Q: The target is ClpS, the ATP-dependent Clp protease adapter protein of Neisseria meningitidis serogroup B: MTAQHQSDTLLHRLNTLPPKRYGVFLLNDDYTTMEFVVEILTEIFMLGQEQAVAVMLLVHHEGKGLCGTYTRDIAQTKQQQVMQRAKAEGHPLQCIVEEI

The starting binder is a nanobody, numbered sequentially along the chain: QVQLQESGGGLVQAGGSLRLSCTTSGFTMLLLDLSWFRQAPGEEREFVGAIHGGDGSTDYADSVEGRFTISRDNAKNTFYLQMNSLKTEDTAVYYCAREPVRLSPHSHKYTPDVWGQGTQVTVSS

Backbone model:
């Protein structure tokens, strides 16, 4: 490791205050099935069945539902997993990350 | 494996009652529309009624409204068709069926993706 890499690593640690928290949300649409949303919530976000159904109903009724709260890197990974799965199965489901 | 199986059909006199059951496996009933159809000899399969995923609201064909009731028991993976005040024209093979529910469902025709095998109901005069 060069001196520049050690300096960059130290500066990164000094600049990393407690990480900000991000919510990952699913958005309503006219075509994604309820079964697929519950599958996403259980398999990617590890919700129990009852909680997954409750969040799915919030997406249906409120237009958006919180799937979980994470650090930025984890939230972005979860979003990518949702978007990849939705594309693979032909659903227009959108997933967003918002600082909370 | 997704499966639906009807039971409870039989012979009943006009004015009588009968309850059909549809036992399901391989899916969660709360996430789907569950429906009953019937087919009399020489006729097309016709919609009888449905119970909608999530909220459990029901729809019925005009010919059976007020006489037939659909319900479900999620713990038993079973939904039912209670048929009261039966008429000879209710004679048919009855099928249960399912279809996916969309996040923002709009009113549309029922287009089931999986069907049961059917159970005969015969109403004698």
């Amino acid at each position: 490791m060069t001196a520049q890499h050690q300096s960059d690593t130290l500066l990164h640690r000094l600049n990393t205050l407690p990480p900000k928290r991000y919510g990952v949300f699913l958005l309503n649409d006219d075509y994604t099935t309820m079964e697929f949303v519950v599958e996403i919530l259980t398999e990617i976000f590890m919700l129990g069945q009852e909680q997954a159904v409750a969040v799915m109903l919030l997406v249906h009724h409120e237009g958006k539902g919180l799937c979980g709260t994470y650090t930025r890197d984890i939230a972005q990974t979860k979003q990518q997993q949702v978007m990849q799965r939705a594309k693979a199965e032909g659903h227009p489901l959108q997933c967003i990350v918002e600082e909370i | 494996q997704v499966q639906l199986q009807e039971s409870g059909g039989g012979l009943v006199q006009a004015g009588g009652s009968l309850r059909l059951s549809c036992t399901t496996s391989g899916f969660t009933m709360l996430l789907l529309d569950l429906s009953w159809f019937r087919q009399a000899p020489g006729e097309e399969r016709e919609f009888v009624g449905a119970i909608h995923g999530g909220d459990g609201s029901t729809d019925y064909a005009d010919s059976v409204e007020g006489r037939f009731t659909i319900s479900r028991d999620n713990a038993k993976n079973t939904f039912y068709l209670q048929m009261n005040s039966l008429k000879t024209e209710d004679t048919a093979v009855y099928y249960c069926a399912r279809e996916p529910v969309r996040l923002s469902p709009h009113s549309h025709k029922y287009t089931p993706d999986v069907w049961g095998q059917g159970t005969q109901v015969t109403v004698s005069s």

A: All structures and binding effects discussed here are computed predictions, not measurements.

Q: What does V101L, in the binder's CDR3, do?

A: It is predicted to be neutral, so the start remains the running best. Valine and leucine both rest against target M34 and share a backbone hydrogen bond with it. A few contacts appear elsewhere, including a hydrogen bond from binder S104 to target D30, without an evident benefit.

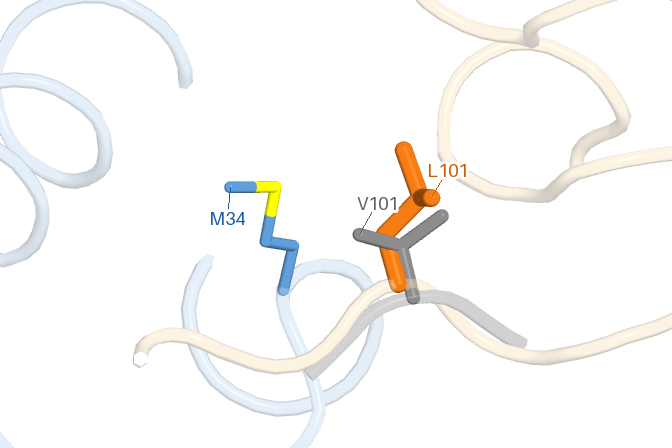
V101L beside target M34, with the old side chain in gray, the new one in orange and the target in blue. Only one of the repeated predictions is pictured each time, with dashes for its possible hydrogen bonds; the text follows the consensus of the predictions, so the two can differ.

Q: And L32Y, in CDR1?

A: Predicted affinity holds steady, and the edit is not kept. Leucine only grazes target E35, whereas tyrosine lies against it and forms a hydrogen bond. That bond may do little more than replace those the glutamate makes with water.

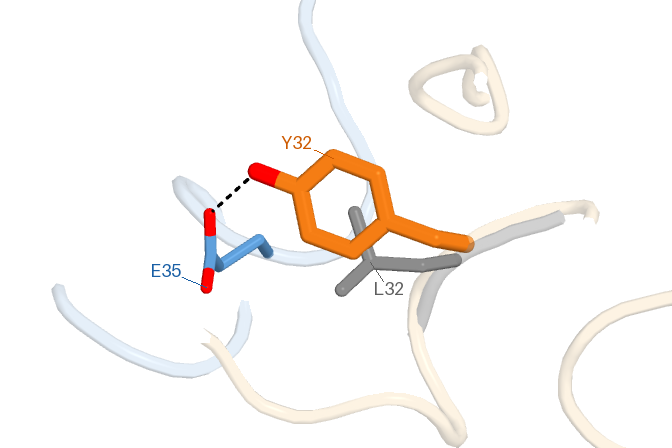
L32Y next to target E35.

Q: How does S104Y fare in CDR3?

A: Predicted affinity falls, so serine stays. It hydrogen-bonds to target N28, pairs its backbone with that of D29 and touches D30. With tyrosine, the binder has no reliable placement. A ring may be awkward beside this target loop, but that is only an inference.

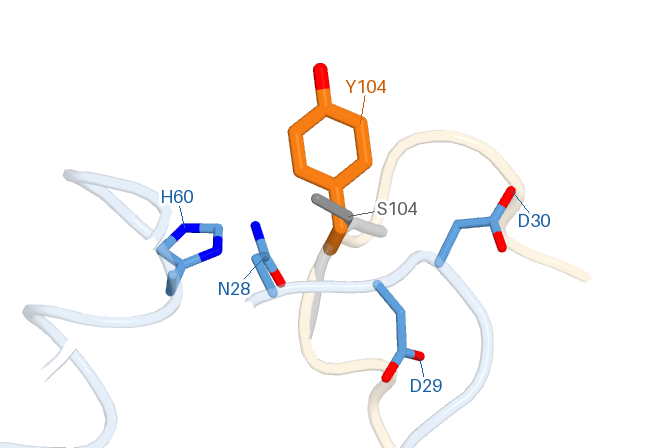
S104Y with target N28, D29, D30 and H60.

Q: What about L32R in CDR1, together with R102L and L103H in CDR3?

A: That is a large predicted loss, and none is kept. In the running best, binder R102 lies against target Y31 and hydrogen-bonds to its backbone, while binder L103 nestles among target N28, T32, V37, M56 and V59. Polar histidine may suit that partly greasy pocket poorly, but the variant's pose is uncertain and no single edit can be blamed.

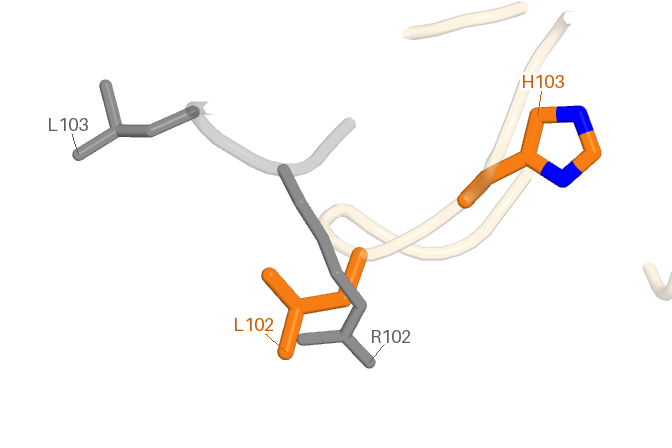
L103H and R102L, with the old binder overlaid on the new pose and no target residue near enough to draw.

Q: Suppose CDR3 takes V101R, S104Y and H106R together.

A: The trio is predicted to be neutral, leaving the running best unchanged. Binder R101 retains valine's contacts with target M34, and Y104 leans on target N28 while keeping the backbone bond to D29. Binder R106 forms a salt bridge with target D30, which histidine only brushed. Tyrosine can therefore fit at 104, perhaps because the other edits offset its cost.

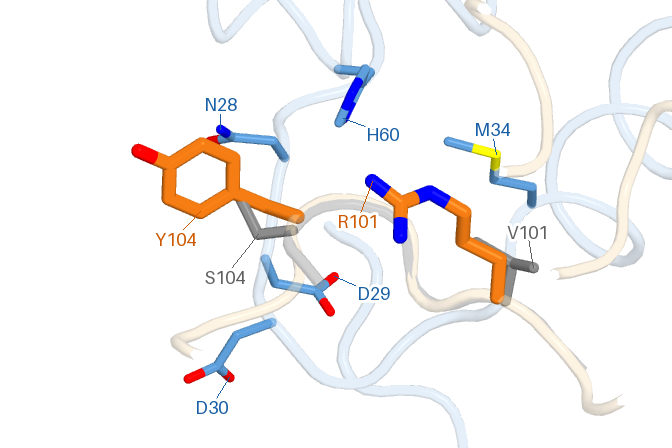
S104Y and V101R with target N28, D29, D30, M34 and H60.

Q: What comes of L32H, V101W and L103W?

A: The binder is less likely to bind, by the model, and the edits are dropped. No dependable pose emerges. Tryptophan may be too bulky for the pocket around binder L103, though the edits beside target M34 and E35 could also contribute.

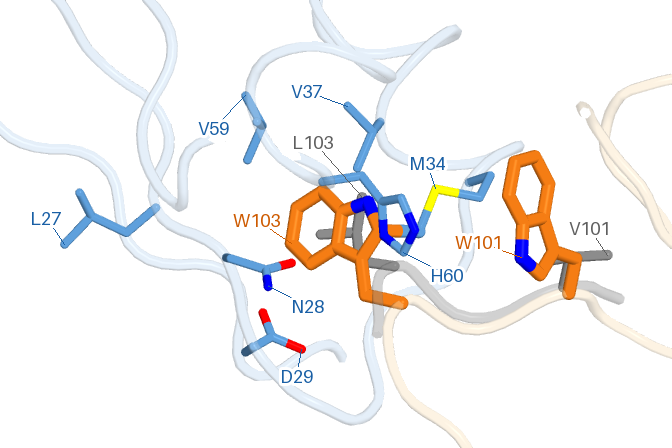
L103W and V101W amid target residues including N28, M34, V37, V59 and H60.

Q: And S104G by itself?

A: Predicted affinity rises, making this the running best. Glycine gives up serine's contacts with target N28 and D30 but preserves the backbone bond to D29. The contacts alone do not explain the gain; glycine's flexibility may let CDR3 follow the target loop with less strain.

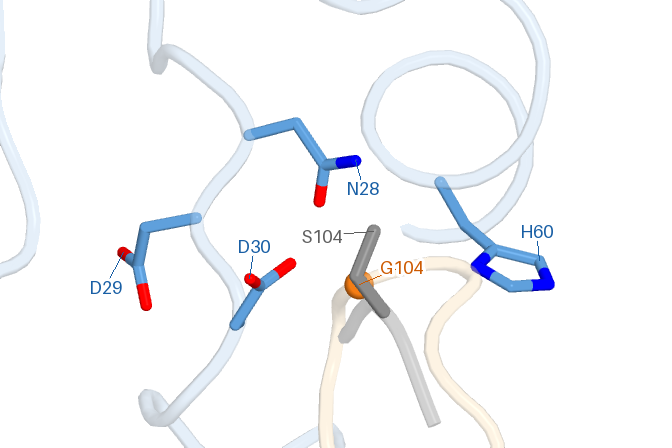
S104G with target N28, D29, D30 and H60.

Q: With G104 in place, what do L31K, R102K and L103H do?

A: They are predicted to be strongly deleterious and are discarded. Binder L31 had rested on target E35 and V38, R102 on target Y31 and T33, and L103 in its pocket. Now the binder cannot be placed with any certainty. Both steps containing L103H fare badly, which casts suspicion on it, but both also replace R102.

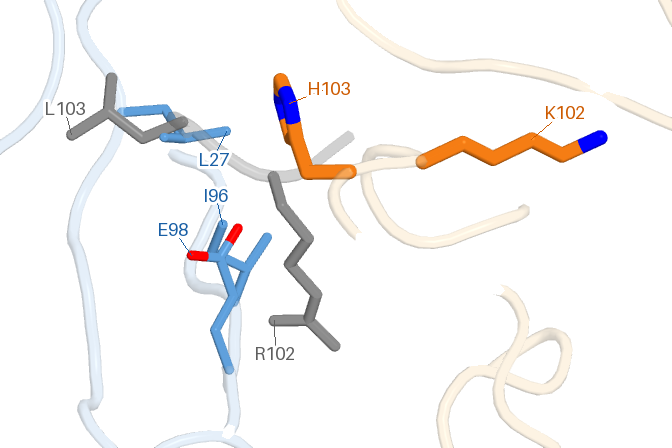
L103H and R102K, with the old binder overlaid on the new pose, near target L27, I96 and E98.

Q: What if L32Y and V101L are combined with H52R, in CDR2?

A: Predicted affinity rises sharply, and all three join the running best. Binder Y32 again lies against target E35 and hydrogen-bonds to it, while L101 keeps the contacts with target M34. Neither histidine nor arginine at 52 touches the target consistently. L32Y and V101L were each neutral in the starting design, so the gain may come from H52R, the combination or the G104 background. The contacts do not settle it.

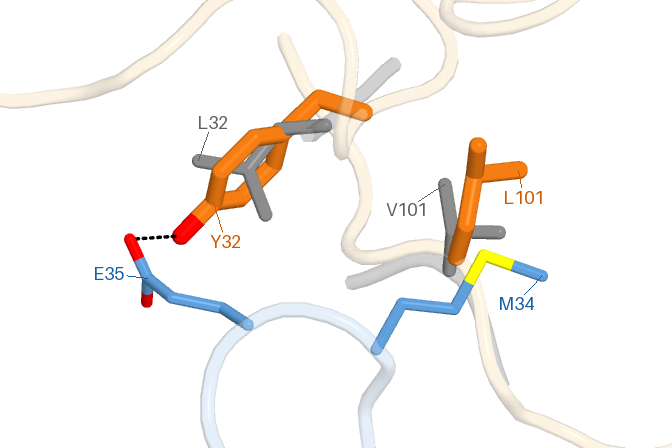
V101L and L32Y beside target M34 and E35.

Q: How about L101F, R102T and P105Q, all in CDR3?

A: A large predicted loss follows, so none carries forward. Binder F101 still engages target M34, and Q105, like proline, hardly reaches the target. Binder T102 still touches target Y31, but its hydrogen bond goes to the backbone of D30 instead. Despite new contacts elsewhere, binder L103 loses its packing against target M56 and H60, suggesting that the loop sits less well in the pocket.

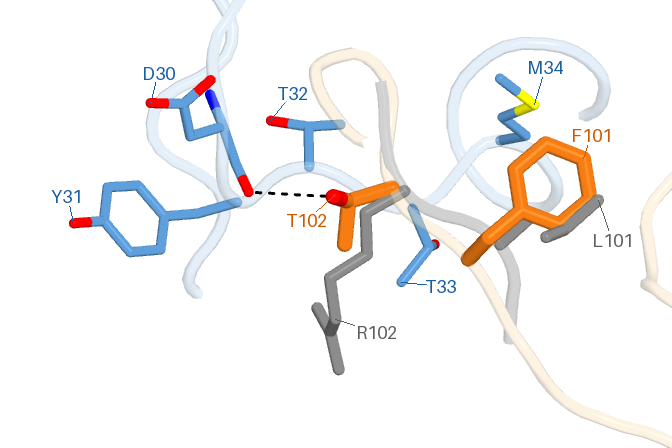
R102T and L101F along target D30, Y31, T32, T33 and M34.

Q: What happens with F27Y in CDR1, plus P100N and H106I in CDR3?

A: Predicted affinity is about the same, and the running best stands. Binder Y27 reaches target E35, V38 and E39, where phenylalanine only skimmed E35, and binder R98 gains a salt bridge to E35. Binder N100 touches target T33 as proline did. However, I106 makes no lasting contact and L103 stops packing against target H60, so the changes may cancel.

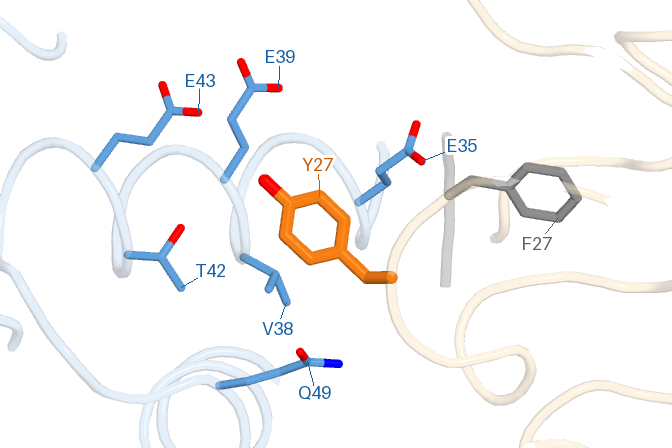
F27Y, with the old binder overlaid on the new pose, near target residues including E35, V38 and E39.

Q: What does L31W do in CDR1?

A: It is predicted to be beneficial and is kept. Tryptophan meets the same target residues as leucine: M34, E35 and V38. Its broad ring may cover that helix face more fully, outweighing the contacts lost between binder Y32 and target E35, and between binder R102 and target T33.

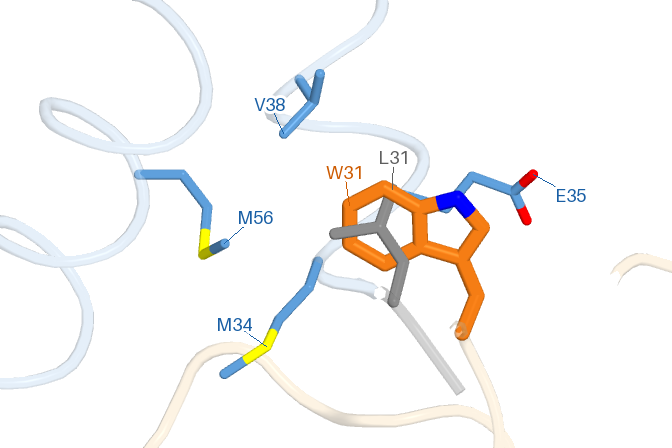
L31W with target M34, E35, V38 and M56.

Q: And P105F, in CDR3?

A: There is no real predicted change, so proline stays. Phenylalanine settles against target H60, which proline scarcely reached, and binder W31 picks up target M56. A longer list of contacts need not mean higher predicted affinity.

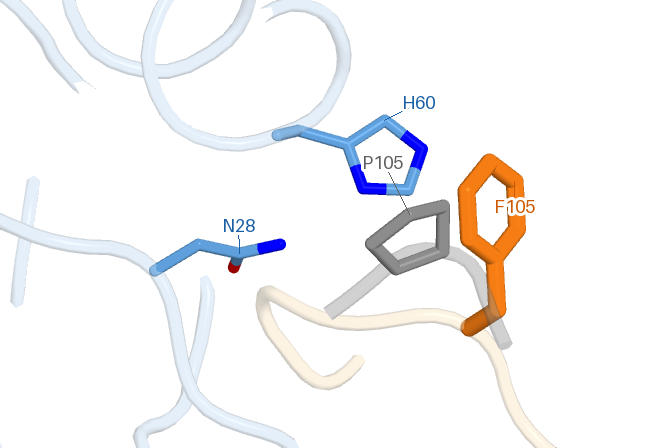
P105F near target N28 and H60.

Q: What about L103N alone?

A: This edit is predicted to be deleterious, and leucine is retained. Asparagine keeps the backbone bonds to target T32 and H60 and adds hydrogen bonds to N28, but loses leucine's packing against V37 and V59. As the two side chains are similar in size, this suggests that the pocket prefers a nonpolar occupant to extra hydrogen bonds.

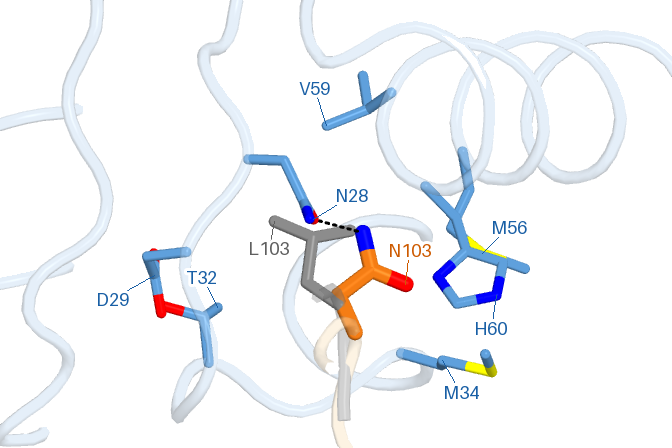
L103N among target N28, D29, T32, M34, M56, V59 and H60.

Q: Suppose W31L and Y32L restore those CDR1 leucines, and CDR3 takes S107D.

A: Predicted affinity falls steeply, and the running best is unchanged. Binder L31 touches target E35 and V38 but misses M34, L32 loses tyrosine's faint contact with E35, and binder P100 leaves target T33. Position 107 has no stable contact either way. Undoing two edits from earlier gains may be costly, as may adding negative charge toward a site bearing D29, D30 and E35, but this step cannot separate those effects.

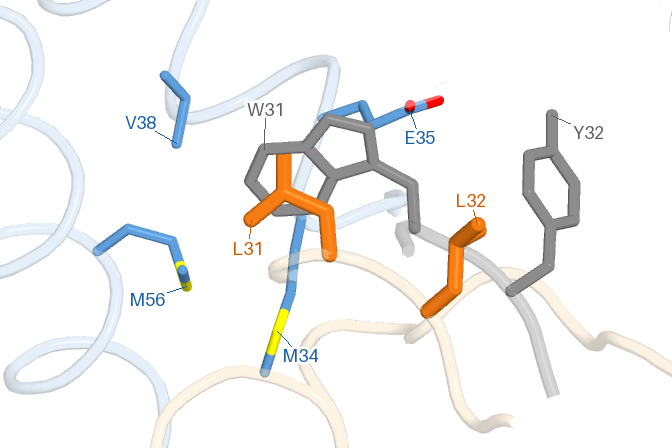
W31L and Y32L with target M34, E35, V38 and M56.

Q: And W31L with G54I in CDR2 and P105V in CDR3?

A: This design is more likely to bind, by the model, and becomes the running best. Binder I54 reaches target M34 and L57, a hydrophobic surface that glycine left alone, and V105 rests on target D30. Binder L31 keeps tryptophan's partners, while Y32 regains its hydrogen bond to target E35 and R102 its contact with target T33. The isoleucine is a plausible contributor, though its effect is not isolated.

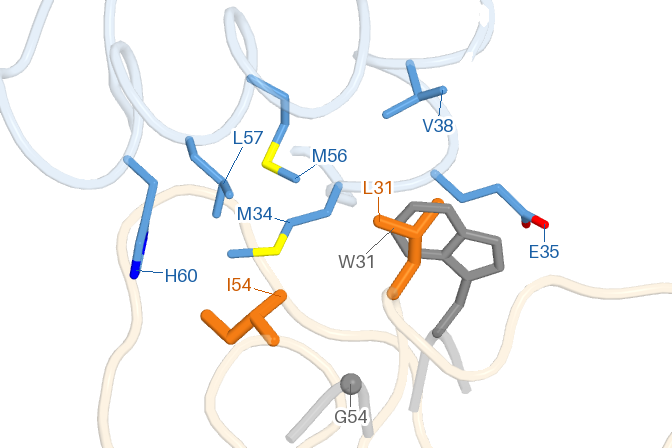
W31L and G54I with target M34, E35, V38, M56, L57 and H60.

Q: What does T28L do in CDR1?

A: It brings a slight predicted gain and is kept. Threonine only brushed target Q49, whereas leucine lies against it, probably thanks to its longer reach. A hydrogen bond from the backbone of binder G104 to target N28 is lost.

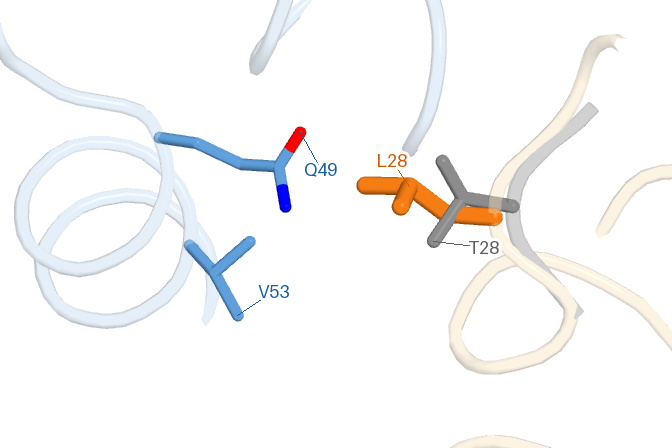
T28L near target Q49 and V53.

Q: Which design is best overall?

A: The one carrying T28L, L32Y, H52R, G54I, V101L, S104G and P105V, whose predicted affinity is far above the start's: QVQLQESGGGLVQAGGSLRLSCTTSGFLMLLYDLSWFRQAPGEEREFVGAIRGIDGSTDYADSVEGRFTISRDNAKNTFYLQMNSLKTEDTAVYYCAREPLRLGVHSHKYTPDVWGQGTQVTVSS

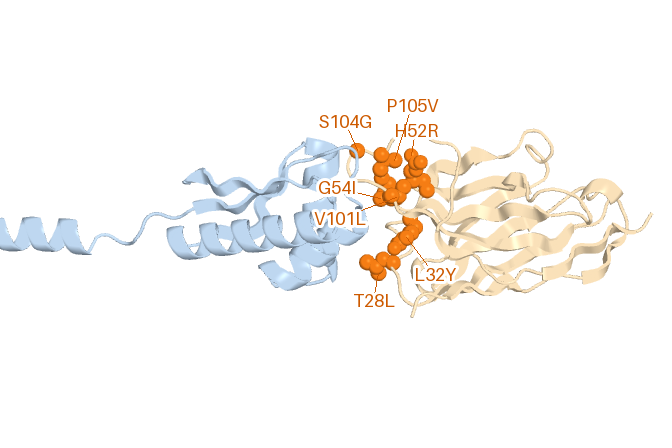
The whole final complex, with the target in pale blue, the binder in pale orange and side chains that differ from the start as orange spheres.

Q: So what does this target want from a binder?

A: The predictions favor a CDR3 whose backbone, at 101, 103 and 104, hydrogen-bonds to the backbones of target M34, T32 and D29. At its center they favor leucine at 103, filling the pocket lined by target V37, M56 and V59. Around it sit an aliphatic residue at 101 against target M34, arginine at 102 against target Y31, and glycine at 104. Arginine's case is less certain, since it is only ever replaced alongside other edits.

On the neighboring helices, the predictions favor hydrophobic cover: leucine or tryptophan at binder 31 over target M34, E35 and V38, and, modestly, leucine at 28 on target Q49. The best design also sets L30 on target V53, I54 on target M34 and H60, and Y32 in a hydrogen bond with target E35. However, I54, Y32 and the noncontacting R52 show predicted gains only as parts of combinations.

The predictions argue against polar residues at 103, probably very bulky ones too, and against tyrosine at 104 on its own. They give no reason to add contacts around the rim at the expense of leucine's fit in the pocket.